Interviewer: The binder, a nanobody, covers a patch of helices and loops on an HTH cro/C1-type domain-containing protein from Gammaproteobacteria.

The target: MLNKRFSERLNKELDNIGVPEATAERIEILSKLIKIPKFKAEALLNGITSPDEAVLKTLAQELEVNADWLIGKSDSKSGAH

The starting nanobody: QVQLVESGGGMVQPGGSLRLSCAASGFTFSDHRMSWVRRAPGKGPEWVSVILALSGFTSYADSVEGRFTISRDNAKNTLYLQMNSLKPEDTALYYCARGVGPYSNYDDGYWGQGTQVTVSS

Predicted starting complex, target first:
């Protein structure tokens, strides 16, 4: 459940920065963006895994959203000031 | 307070080039993704490009991909847009923006005053 909400929010935020929807391109871009192997990026995008603390921090910073919102623990997208 | 000041606009012939600059102040520039947005006569805002803060990932609207290049110099707190192969349809007021993407509510972002680009045809 949290993995699915995370993946939905992640995919939406990648749309919001113009990342192509094509699966192979999105995996490659995310892999390079957060410097993780493609298979880990694919698992994140498909809601199979949750990011570790370091990856979550990087994603939240790059996407400029609240980390707890991104991982699905909060409904407040921009709670940080 | 956030301030964004665009410059480098002007009049150019079709096929020409221009380089826009945006001087940023009032925030930690290197922590924030930055965008270019343009507003053509009689049209609403159109997102042009974004550059991310950490990775430096860039993305472009289909209409400008291959012709425009976004870049940033964090040491100078400056955002750039190199525009090549300019077309009459690129005529617009170009804004430097923070917090704006292709699907954003444009009212939620921070904006400069814009710099006019006119491609004469």
């Amino acid at each position: 459940m949290l993995n699915k909400r995370f993946s939905e929010r992640l995919n939406k935020e990648l749309d919001n920065i113009g990342v192509p929807e094509a699966t192979a391109e999105r995996i490659e871009i995310l892999s390079k963006l957060i410097k993780i192997p493609k298979f880990k990026a694919e698992a994140l995008l498909n809601g199979i895994t949750s990011p570790d603390e370091a990856v979550l921090k990087t994603l939240a910073q790059e996407l400029e959203v609240n980390a707890d919102w991104l991982i699905g623990k909060s409904d407040s997208k921009s709670g940080a000031h | 307070q956030v301030q964004l000041v665009e410059s480098g606009g002007g009049m150019v012939q079709p096929g020409g080039s221009l380089r826009l600059s945006c001087a940023a102040s009032g925030f930690t520039f290197s922590d924030h993704r930055m965008s270019w947005v343009r507003r053509a006569p009689g049209k609403g805002p159109e997102w042009v490009s974004v550059i991310l803060a950490l990775s430096g990932f860039t993305s472009y609207a289909d209409s400008v991909e291959g012709r425009f290049t976004i870049s940033r110099d964090n040491a100078k707190n400056t955002l750039y847009l190199q525009m090549n192969s300019l077309k009459p349809e690129d005529t617009a007021l170009y804004y430097c923006a923070r917090g704006v993407g292709p699907y954003s509510n444009y009212d939620d972002g921070y904006w400069g005053q814009g710099t006019q680009v006119t491609v004469s045809s």

Numbering each chain sequentially, how do they meet?

Designer: Every structure and outcome here is a computed prediction, not a measurement. The binder's CDR2 covers the target's hydrophobic Ile17, Val19, Ile29 and Leu33 and hydrogen-bonds to its Glu62. CDR1 reaches target Leu63 and Glu64, while CDR3 rests against target Asp15, Asn16 and Ile17.

Interviewer: Does L52I+S104R gain affinity?

Designer: No, predicted affinity falls. Binder residue 52 loses target Leu33, and binder His32 and Leu54 lose hydrogen bonds. The new arginine forms a salt bridge with target Glu13 but approaches the target's like-charged Lys77. Either mutation could be responsible.

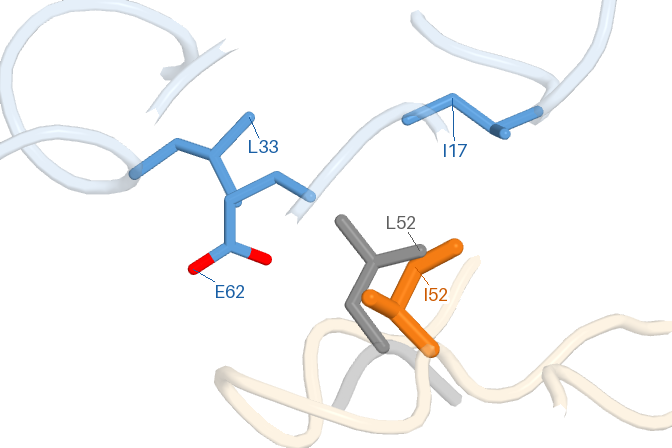
L52I beside target Ile17, Leu33 and Glu62, with the old side chain gray, the new orange and target residues blue. Each close-up shows one of several predicted models, with close polar atoms joined by dashes; only those that persist from model to model count as bonds in the text.

Interviewer: Following D31Y+R33G, how does the design compare with the running best, still the original?

Designer: It is predicted to bind far worse, with no reliable placement. Binder Asp31 only grazes target Glu64, whereas binder Arg33 engages target Ile17, Leu63 and Glu64. Stripping that arginine to glycine plausibly matters, though the tyrosine may contribute.

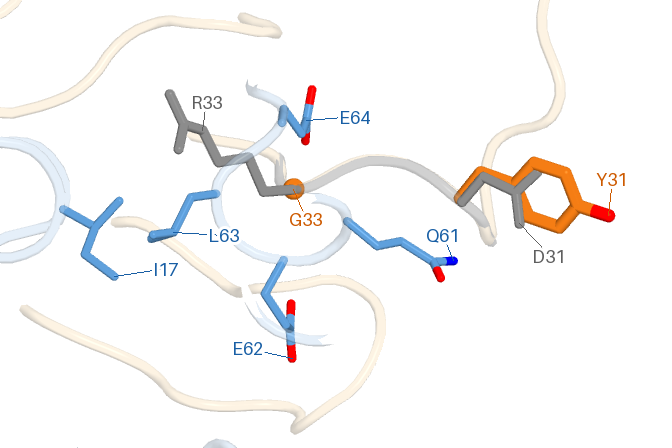
D31Y+R33G with target Ile17 and Gln61 through Glu64.

Interviewer: Is V50F affinity-enhancing, affinity-reducing or neutral?

Designer: Affinity-reducing, as modelled. Both side chains touch target Ile17, but the larger ring may crowd binder Arg33, which loses its hold on target Ile17 and Leu63.

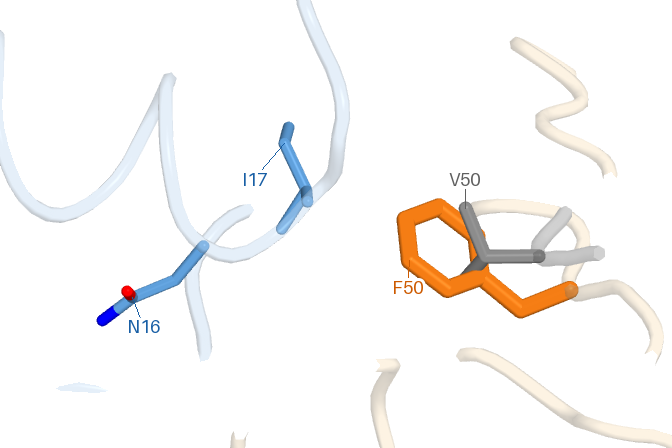
V50F with target Asn16 and Ile17.

Interviewer: Does S59N+P102F leave binding unchanged?

Designer: Yes, predicted binding is about the same, so neither is kept. Asparagine retains serine's bond to target Gly18 and adds one to the target's Ile17 backbone. Phenylalanine exchanges proline's contact with that isoleucine for backbone bonds to target Asn16. Gains and losses may cancel.

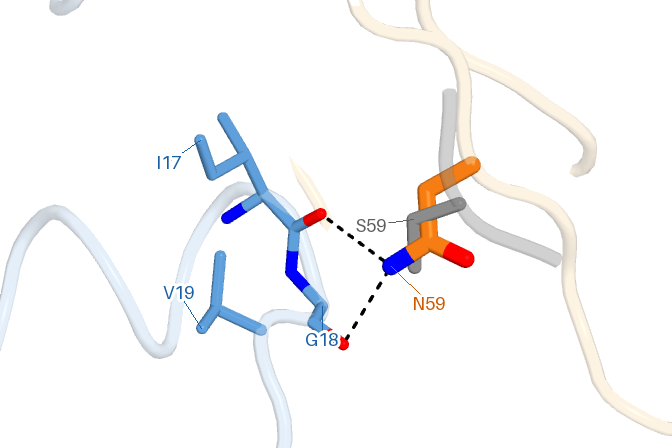
S59N with target Ile17, Gly18 and Val19.

Interviewer: Is L54R+S55Y a gain-of-affinity pair?

Designer: No, it reduces predicted affinity. Arginine gives up leucine's contact with target Gln61. Tyrosine leans on target Lys32 and Leu33 but lacks serine's hydrogen bonds to target Glu62, whose carboxylate probably suits a compact donor.

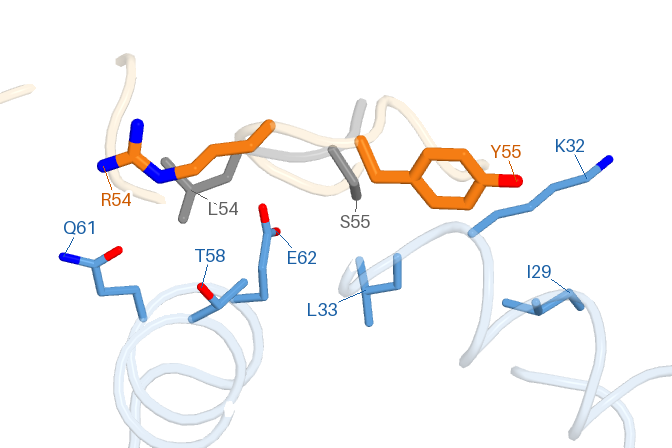
L54R+S55Y with target Ile29, Lys32, Leu33, Thr58, Gln61 and Glu62.

Interviewer: How does V50I+L52Y compare with the running best?

Designer: Predicted binding is far worse, and the binder's position becomes uncertain. Binder Val50 and Leu52 both rest on target Ile17, so enlarging them together may overfill that space.

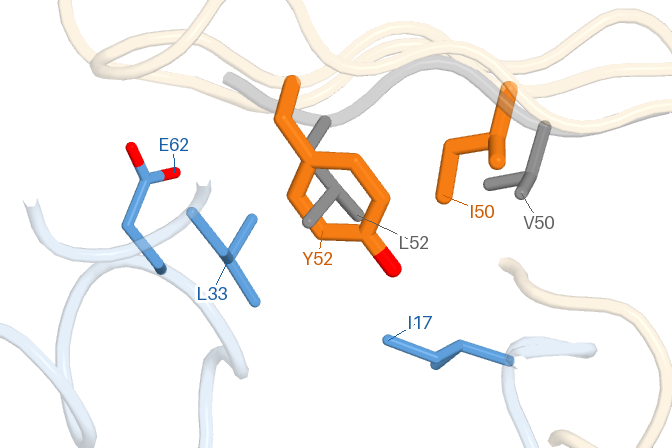
V50I+L52Y with target Ile17, Leu33 and Glu62.

Interviewer: How would you classify R33K+F57Y?

Designer: Affinity-enhancing in the prediction, making it the running best. Lysine keeps arginine's hydrogen bonds but no longer packs against target Glu64. Tyrosine still covers target Val19 and Ile29, without phenylalanine's contact to target Ile17. These contacts don't explain the gain or single out either mutation.

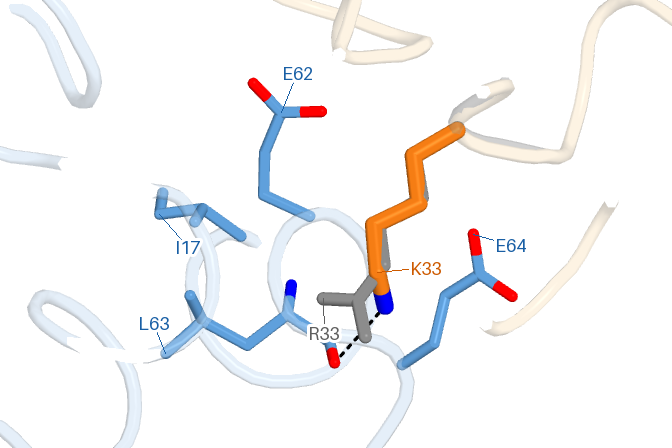
R33K with target Ile17 and Glu62 through Glu64.

Interviewer: Does S55H leave binding unchanged?

Designer: No, predicted binding goes down. Histidine reaches the backbone of target Lys32 but gives up serine's side-chain bond to target Glu62, apparently a poor trade.

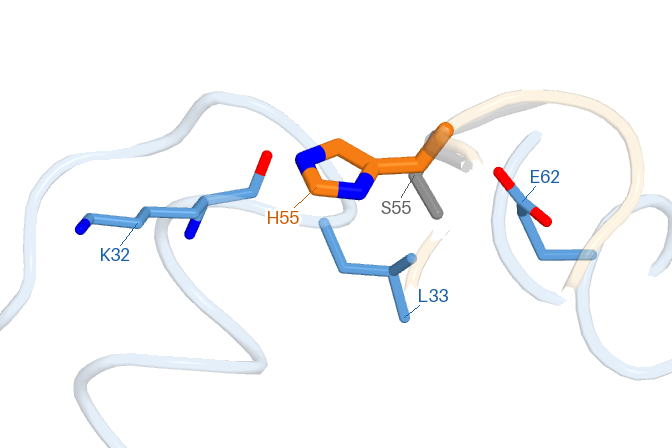
S55H with target Lys32, Leu33 and Glu62.

Interviewer: Is Y57V a gain-of-affinity mutation?

Designer: No, computed affinity drops. Valine touches target Lys32 and Leu33 instead of Val19 and Ile29. It is probably too short to cover the hydrophobic patch as a ring does.

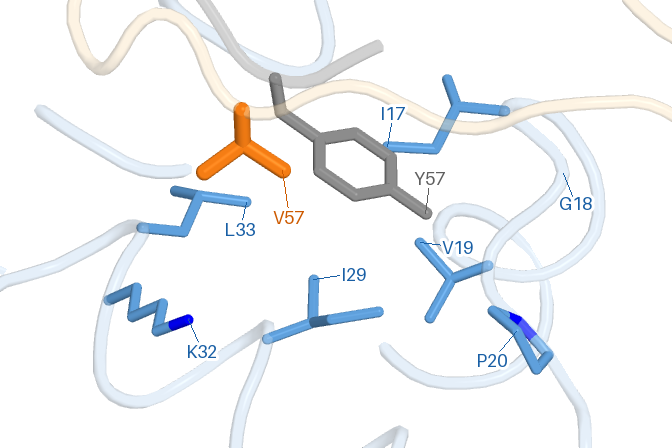
Y57V with target Ile17 through Pro20, Ile29, Lys32 and Leu33.

Interviewer: Following Y103T, how does the binder compare?

Designer: It is predicted to bind better, and the mutation is kept. Tyrosine merely lies against target Asp15 and Asn16. Threonine hydrogen-bonds to that asparagine through both backbone and side chain, and binder Ser104 now does likewise. A small polar residue seems to let the loop settle around the amide.

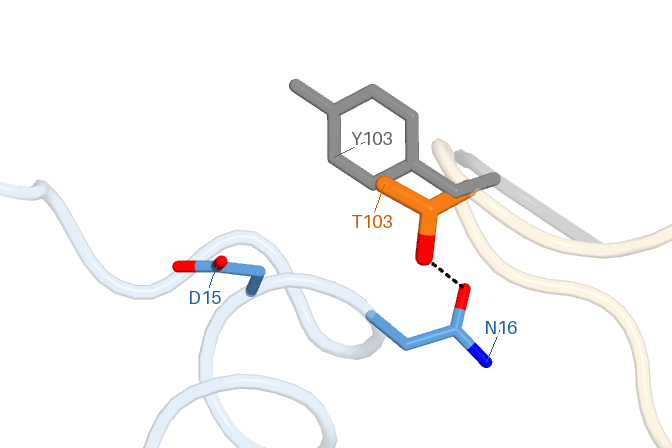
Y103T with target Asp15 and Asn16.

Interviewer: Is K33N+P102R enhancing, reducing or neutral?

Designer: Affinity-enhancing, as modelled, so both carry forward. Asparagine bonds to the target backbone at Glu62, where lysine uses Leu63. Arginine adds bonds to the target's Asp15 backbone and, through its own backbone, to target Asn16. Proline lacks a backbone NH, so replacing it may help, but neither mutation is tested alone.

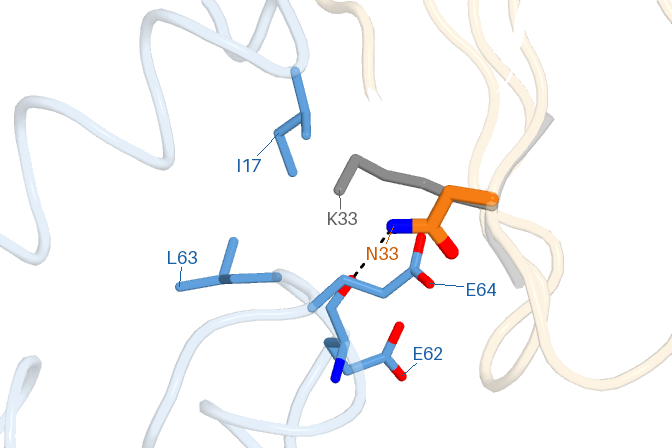
K33N with target Ile17 and Glu62 through Glu64.

Interviewer: Does S55R+G101R leave binding unchanged?

Designer: No, predicted binding falls sharply. Binder Arg55 loses serine's bonds to target Glu62 and sits near target Lys35. Where glycine only brushes target Asn16, binder Arg101 pairs with target Glu13 but nears target Lys77. Charge repulsion and lost hydrogen bonds probably outweigh that salt bridge.

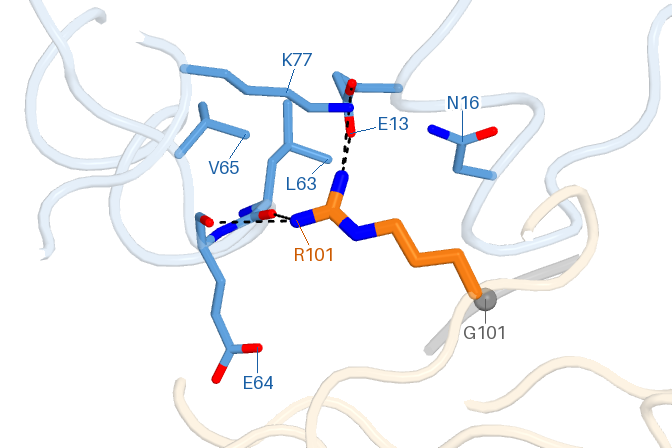
G101R with target Glu13, Asn16, Leu63 through Val65, and Lys77.

Interviewer: Does S55R+T103Q gain affinity?

Designer: No, expected affinity is lower. Arginine again trades target Glu62 for the like-charged Lys35. Glutamine lacks threonine's side-chain bond to target Asn16, and binder Ser104 loses both of its own. Either mutation could hurt.

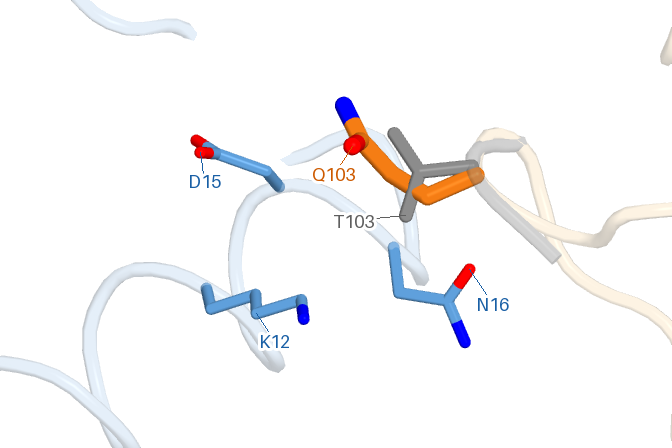
T103Q with target Lys12, Asp15 and Asn16.

Interviewer: How does N33M+T103N compare with the running best?

Designer: It is predicted to bind worse. Methionine reaches target Ile17 but loses the bond to the target's Glu62 backbone. Of threonine's contacts, binder Asn103 keeps only the backbone bond to target Asn16. Added packing seems not to repay these losses.

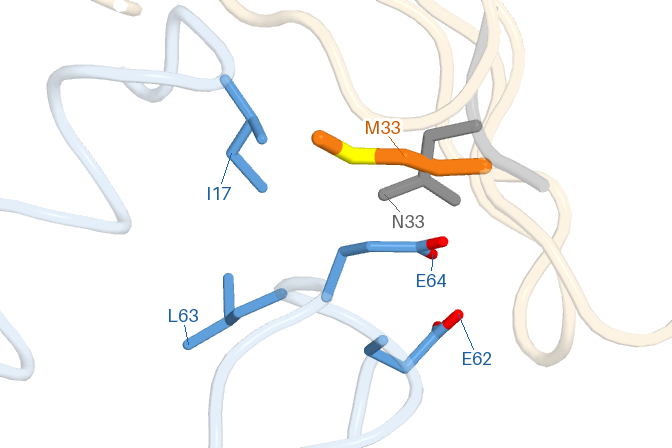
N33M with target Ile17 and Glu62 through Glu64.

Interviewer: How would you classify T103R+S104R?

Designer: Affinity-reducing, by prediction. Binder Arg103 loses threonine's side-chain bond to target Asn16, and binder Arg104, unlike serine, has no lasting contact. Both may be too long for this close fit.

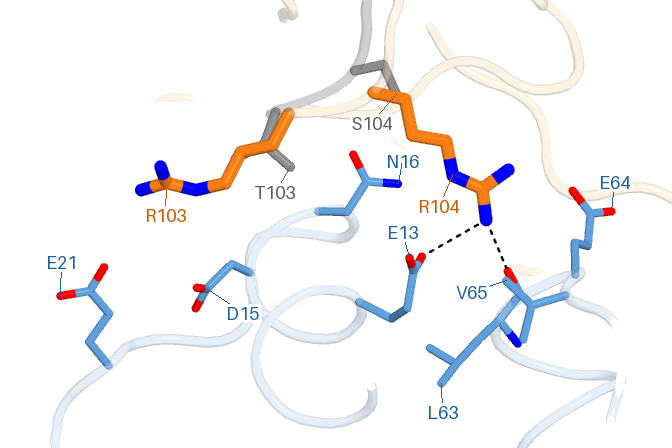
T103R+S104R with target Glu13, Asp15, Asn16, Glu21 and Leu63 through Val65.

Interviewer: Does S104I leave binding unchanged?

Designer: No, computed binding drops steeply. Isoleucine has no hydroxyl and loses both of serine's bonds to target Asn16, while binder His32 and Arg102 also lose hydrogen bonds. This single mutation suggests that serine anchors the loop.

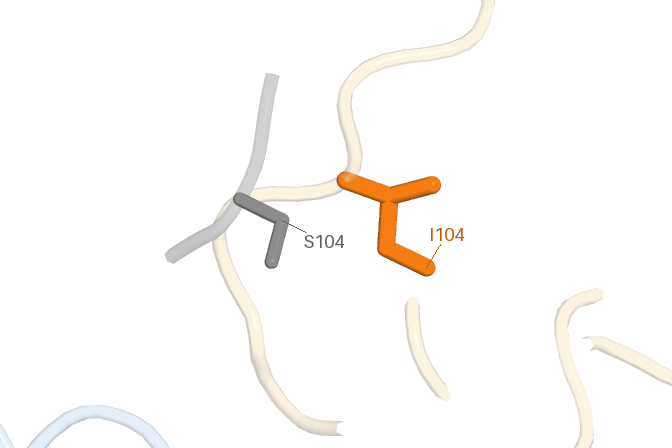
S104I with the old binder overlaid on the new pose and no target residue near enough to draw.

Interviewer: Is N33H+Y57F a gain-of-affinity pair?

Designer: No, predicted affinity is far lower. Histidine's side chain bonds to target Glu64, abandoning asparagine's link to the target's Glu62 backbone. Phenylalanine covers the same residues as tyrosine. That points toward histidine, though the missing hydroxyl may also matter.

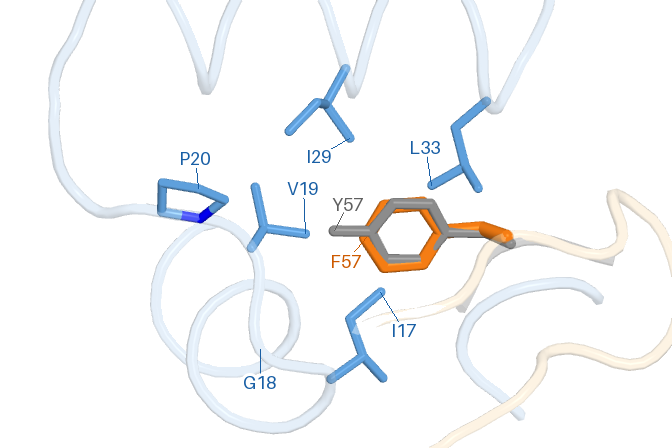
Y57F with target Ile17 through Pro20, Ile29 and Leu33.

Interviewer: Which design is best overall?

Designer: The one carrying R33N+F57Y+P102R+Y103T. It is predicted to bind far better than the start, with a confidently modelled interface.

Its sequence: QVQLVESGGGMVQPGGSLRLSCAASGFTFSDHNMSWVRRAPGKGPEWVSVILALSGYTSYADSVEGRFTISRDNAKNTLYLQMNSLKPEDTALYYCARGVGRTSNYDDGYWGQGTQVTVSS

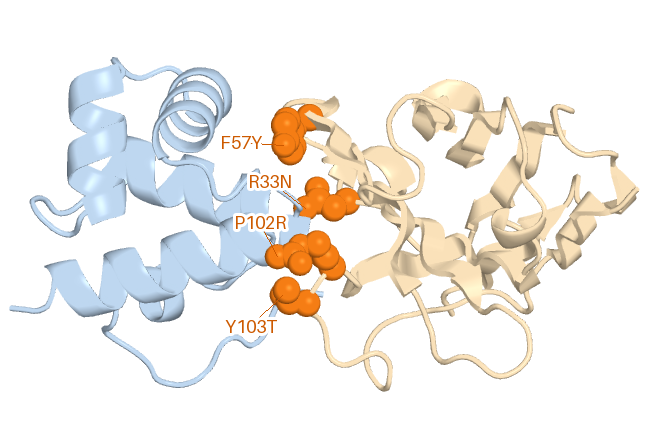
The final complex, target pale blue and binder pale orange, with the mutated side chains as orange spheres.

Interviewer: What does this target want from a binder?

Designer: The predictions favor a hydrophobic center flanked by hydrogen bonds. In the center, they favor the binder's aliphatic Val50 and Leu52 against target Ile17, and an aromatic ring at binder position 57 over target Val19, Ile29 and Leu33.

On one flank, binder His32, Asn33 and the small Ser55 bond to target Glu62 and Glu64. On the other, target Asn16 is held by the backbone of binder Arg102 and the small hydroxyl-bearing Thr103 and Ser104.

The predictions disfavor extra bulk at binder positions 50 and 55, losing the ring at 57, and replacing the hydroxyls at 103 and 104. Designs placing arginine near target Lys35 or Lys77 also fare worse, even when a salt bridge forms.